Client: The target is a NUDIX hydrolase from Streptococcus.

Target sequence: MRAGILIYHPKLKSILTVYRYKNGQHYYVLPGGQIEESESPIEAAIREIKEEVQLIFKPEYLKPAFTYDSDDNQHIYFWTSYTGLENLTIGGEEKERSHSQNLYEARWISLSDFPHLPFRPKDLQIRILSFFTRFENR

Starting minibinder: MTKEEMIIIILSFAPQSAKLAKKYLKEAAKEFGISEEEYELVEKVIDEMEGKDSLKIYDALFKGFEEGKFFEALKEVLEELKQ

Consultant: Nothing here is measured; all structures and effects on binding are computed predictions.

Client: The first step is I8Y, in the binder's helix 1. What happens?

Consultant: I8 only grazes target T67. The edit is predicted to weaken binding greatly. The variant has no reliable placement on the target, perhaps because the ring needs too much room.

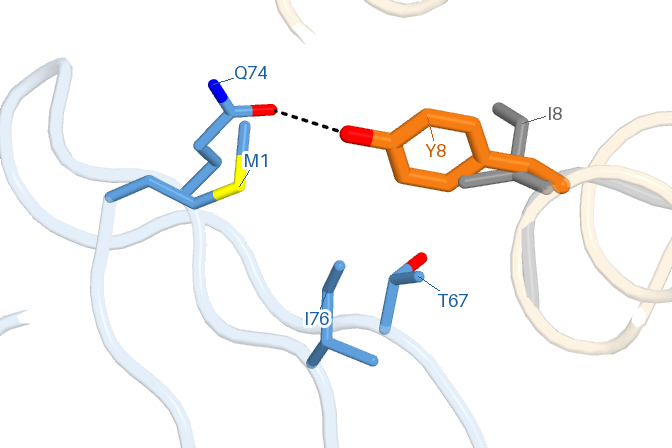
I8Y near target T67, Q74 and I76, with the old side chain gray, the new one orange and target residues blue. The close-ups each come from a single predicted structure, whose polar contacts are dashed; the text counts only contacts that most of the models share.

Client: What about F62R, in helix 4?

Consultant: F62 rests against target M1, T67 and Q74. Predicted binding is about the same, so phenylalanine stays. Arginine keeps only Q74, and the contacts don't explain why that costs so little.

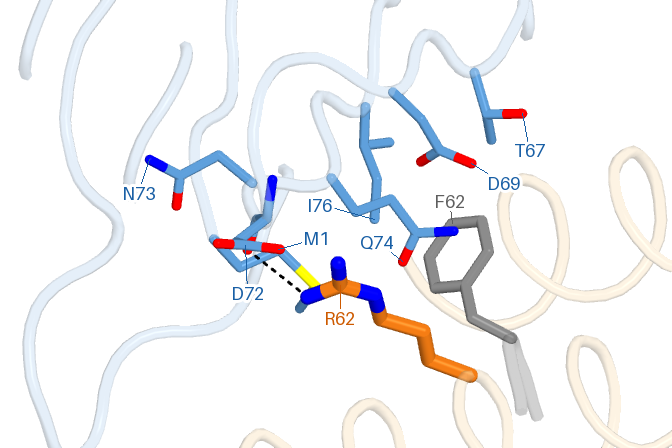
F62R near target M1, T67, D69 and Q74.

Client: And F13M, in helix 1?

Consultant: F13 sits among target I42, L62, K63, P64 and F78. The modelled interaction gets stronger, making this the best design so far. Methionine keeps all but L62, and its flexibility may suit this largely nonpolar patch. Elsewhere, binder E31 gains a salt bridge to target R138, while binder Y24 loses its hydrogen bond to target L62.

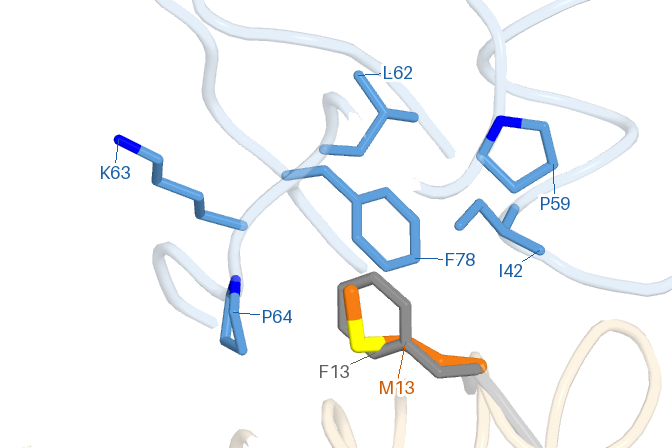
F13M among target I42, L62, K63, P64 and F78.

Client: With M13 in place, what does the neighbouring edit S12N do?

Consultant: S12 lies against target P41 and I76. Predicted binding is much weaker, and no dependable bound arrangement emerges. The space probably fits only a small side chain.

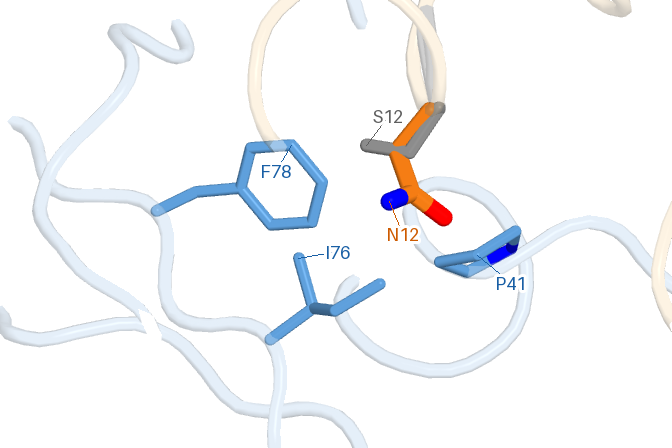
S12N laid onto the earlier design's pose, beside target P41, I76 and F78.

Client: How does F65K, in helix 4, fare?

Consultant: F65 has no lasting contact with the target. The edit is predicted to improve binding and is carried forward. Lysine just reaches target D69, and binder E66 no longer sits near that like charge. A better charge match is the likely reason, even though binder E31 loses its new salt bridge.

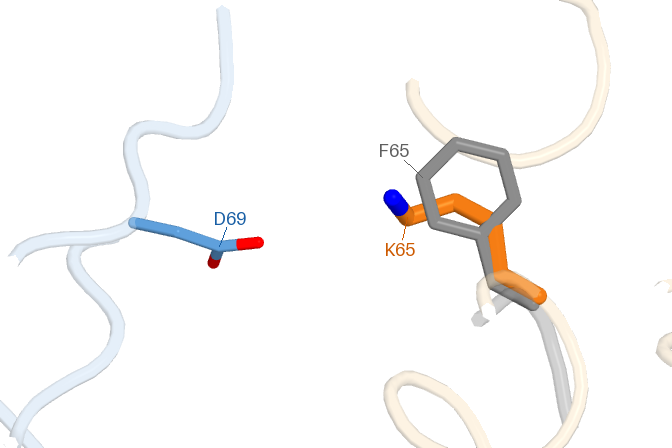
F65K near target D69.

Client: The next step pairs M13Y in helix 1 with D59K in helix 4.

Consultant: M13 touches target I42, K63, P64 and F78, while D59 brushes target M1. Together the edits are predicted to strengthen binding, and both join the best design so far. Tyrosine keeps I42, P64 and F78 and hydrogen bonds to the backbone of target L62, while lysine settles against target M1. Either could help, so neither gets the credit alone.

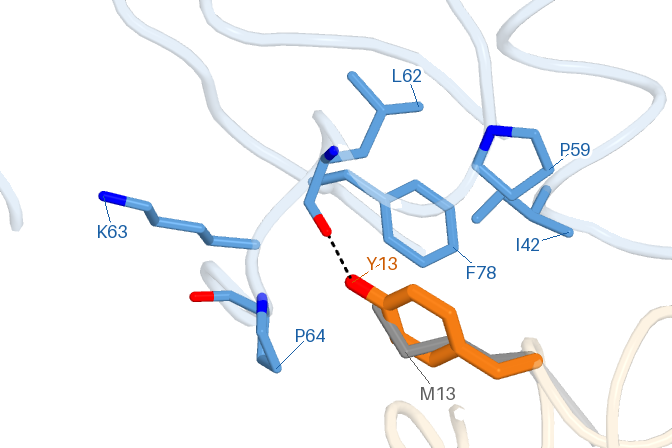
M13Y among target I42, L62, P64 and F78.

Client: What about I8F, in helix 1?

Consultant: I8 now leans on target I76. The modelled interaction gets far weaker. Phenylalanine touches target T67 and I76, but binder F62 loses its contact with I76. As with tyrosine, a ring here probably crowds the interface.

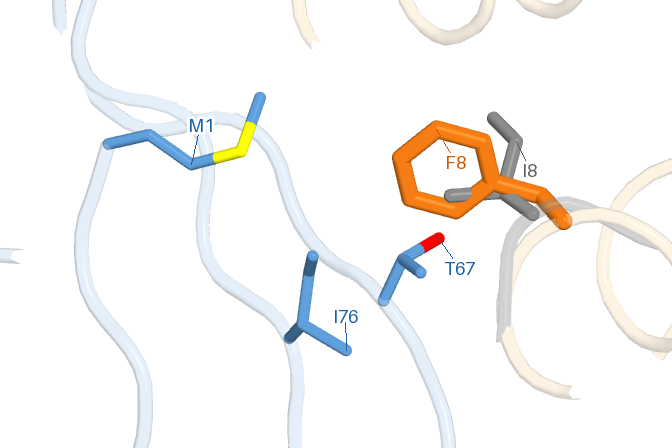
I8F near target M1, T67 and I76.

Client: And Q16R, further along that helix?

Consultant: Q16 lies against target E43 and hydrogen bonds to it. Predicted binding is essentially unchanged, so glutamine stays. Arginine forms a salt bridge with E43, which may simply replace one adequate polar contact with another.

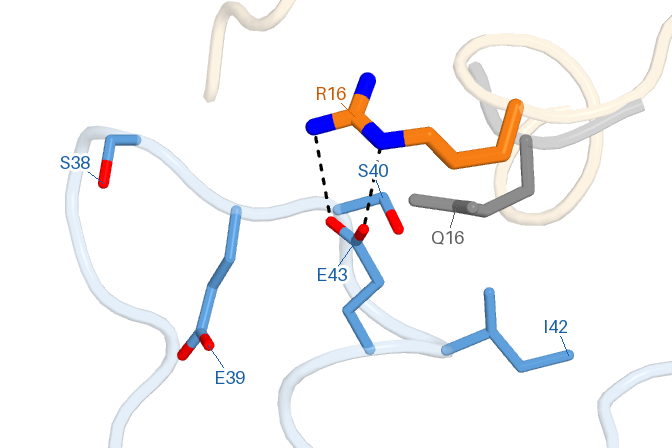
Q16R near target S40, I42 and E43.

Client: What does L20E do in helix 2?

Consultant: L20 covers target P59 and E60. The edit is predicted to impair binding severely. Glutamate loses P59 and scarcely reaches E60, probably giving up nonpolar contact while bringing two negative charges together.

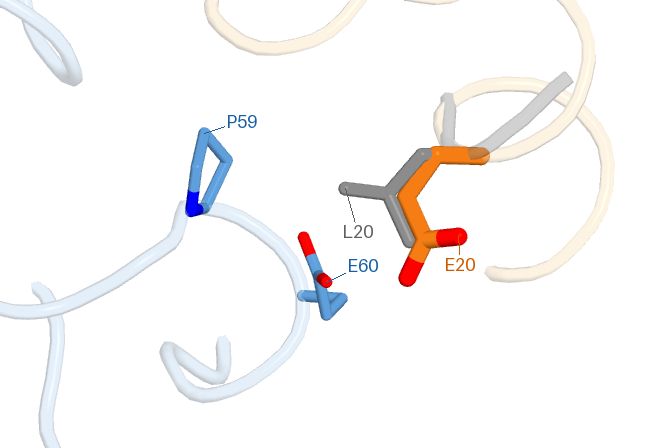
L20E beside target P59 and E60.

Client: And L20T at the same position?

Consultant: Again the leucine on target P59 and E60 is replaced. Predicted binding is weaker, though the drop is smaller than with glutamate. Threonine makes no sustained target contact, suggesting that losing leucine's reach is costly even without an added charge.

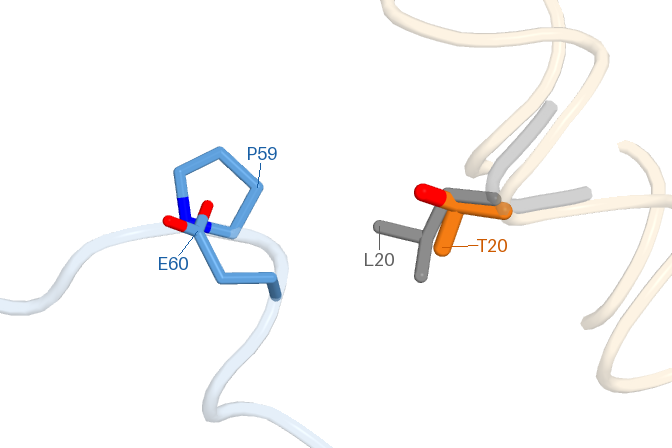
L20T beside target P59 and E60.

Client: How about S12L, in helix 1?

Consultant: In the best design so far, S12 nestles against target P41 and F78. The modelled interaction gets much weaker, with no trustworthy placement of the binder. Since polar asparagine and nonpolar leucine fare alike, size is the likely problem.

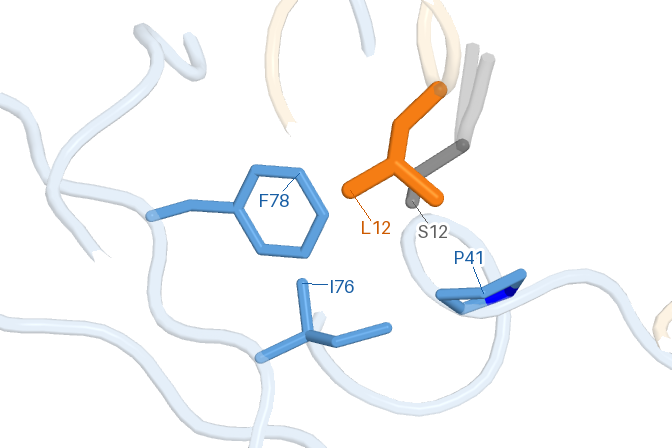
S12L near target P41, I76 and F78.

Client: The next step is D53V, in the loop before helix 4.

Consultant: D53 touches target S38. Predicted binding is stronger, and valine is carried forward. It contacts both S38 and E39 in a glutamate-rich target loop. Removing a negative charge there plausibly helps, as may the added packing.

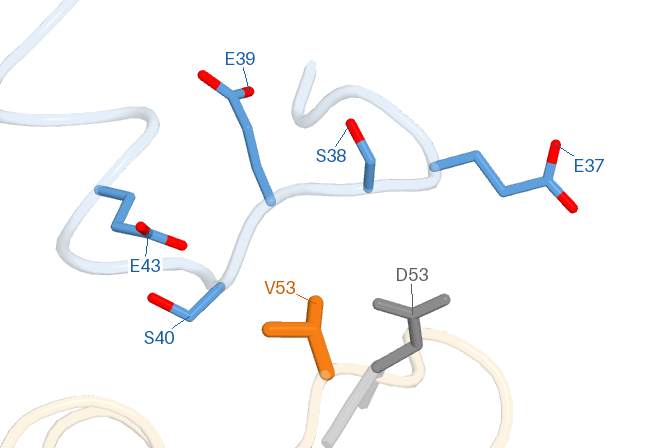
D53V near target E37, S38, E39 and E43.

Client: What happens with F62I, in helix 4?

Consultant: F62 now spans target M1, T67, Q74 and I76. The edit is predicted to weaken binding. Isoleucine keeps only M1 and Q74, and binder I8 also loses target I76. The shorter, branched side chain may fill this space less well.

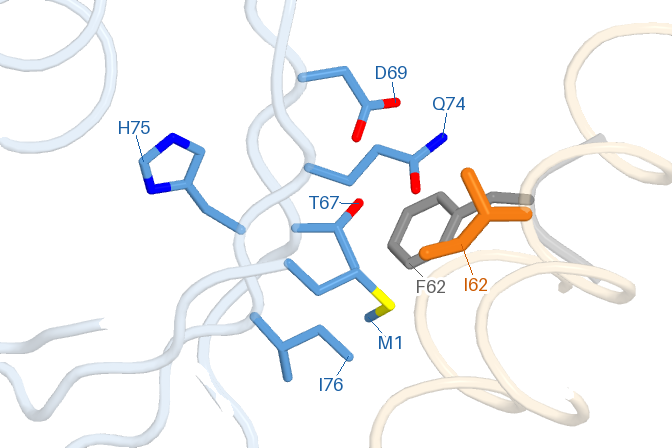
F62I near target M1, T67, Q74 and I76.

Client: And I9M, in helix 1?

Consultant: I9 fits against the target's strands at P64, F66, T67 and F78. The modelled interaction gets weaker. Methionine trades F66 for target I76, which binder I8 then loses. Isoleucine's compact shape probably matches this surface better.

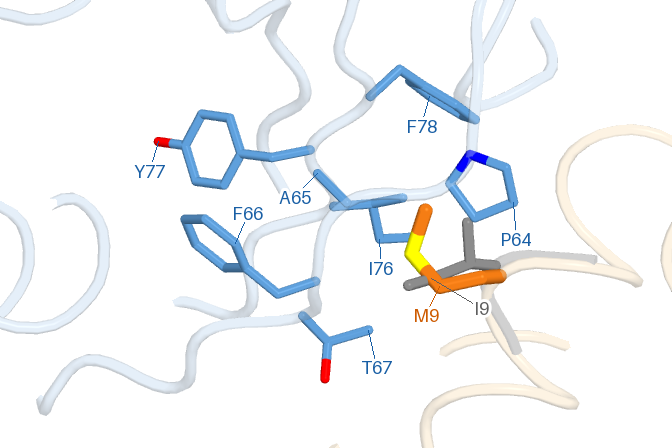
I9M among target P64, F66, T67, I76 and F78.

Client: What about F62L, in helix 4?

Consultant: The starting point is again F62 on target M1, T67, Q74 and I76. Predicted binding is far weaker. Leucine keeps all but I76, which binder I8 loses too. Reach may matter, since the long arginine is tolerated in an earlier design, but the contacts don't explain why leucine fares worse than isoleucine.

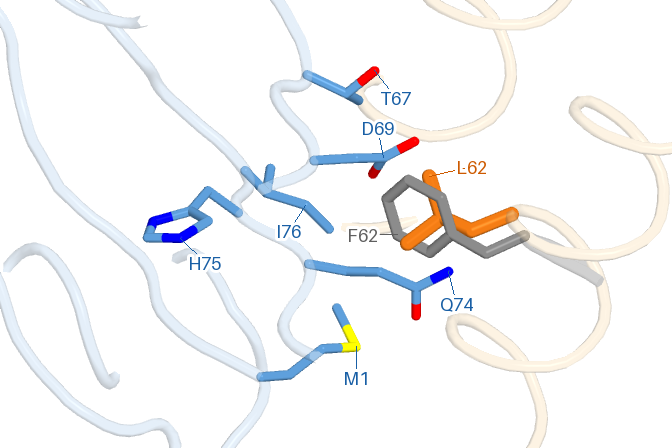
F62L near target M1, T67, Q74 and I76.

Client: And I9K in helix 1 together with Y58F in helix 4?

Consultant: I9 contacts target P64, F66, T67 and F78, and Y58 rests on target M1 and P41. The pair is predicted to impair binding greatly, leaving no reliable bound structure. Burying lysine's charge in a nonpolar patch is a plausible cause, but its effect can't be separated from the loss of tyrosine's hydroxyl.

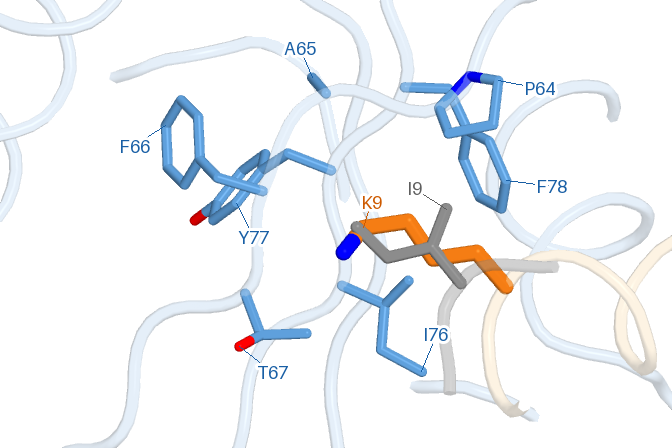
I9K near target P64, F66, T67 and F78.

Client: Which design is best overall?

Consultant: The one carrying F13Y, D53V, D59K and F65K relative to the start. Its predicted binding is far stronger, and its interface is modelled with confidence.

Final sequence: MTKEEMIIIILSYAPQSAKLAKKYLKEAAKEFGISEEEYELVEKVIDEMEGKVSLKIYKALFKGKEEGKFFEALKEVLEELKQ

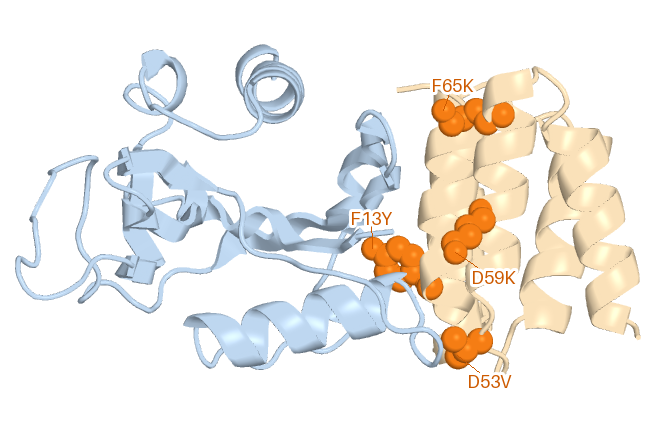
The whole final complex, with the target pale blue, the binder pale orange and side chains that differ from the start as orange spheres.

Client: So what does this target want from a binder?

Consultant: The predictions favor a close nonpolar fit between helix 1 and the target surface around P64, F66, I76 and F78. That means isoleucine at binder positions 8 and 9, and a small residue such as serine at 12. Position 13 does well with methionine, or with tyrosine bonded to the target's L62 backbone, though tyrosine appears only alongside binder K59.

Around that core, they favor binder L20 against target P59 and E60, and binder F62 across target M1, T67, Q74 and I76. Near the target's acidic residues, neutral or positive side chains are preferred: valine at 53 beside target E39, glutamine or arginine at 16 facing target E43, and lysine at 65, which forms a salt bridge with target D69 in the final model.

The predictions argue against aromatic rings at binder position 8, methionine and possibly lysine at 9, larger side chains at 12, threonine at 20, leucine or isoleucine at 62, and negative charge at 20 or 53.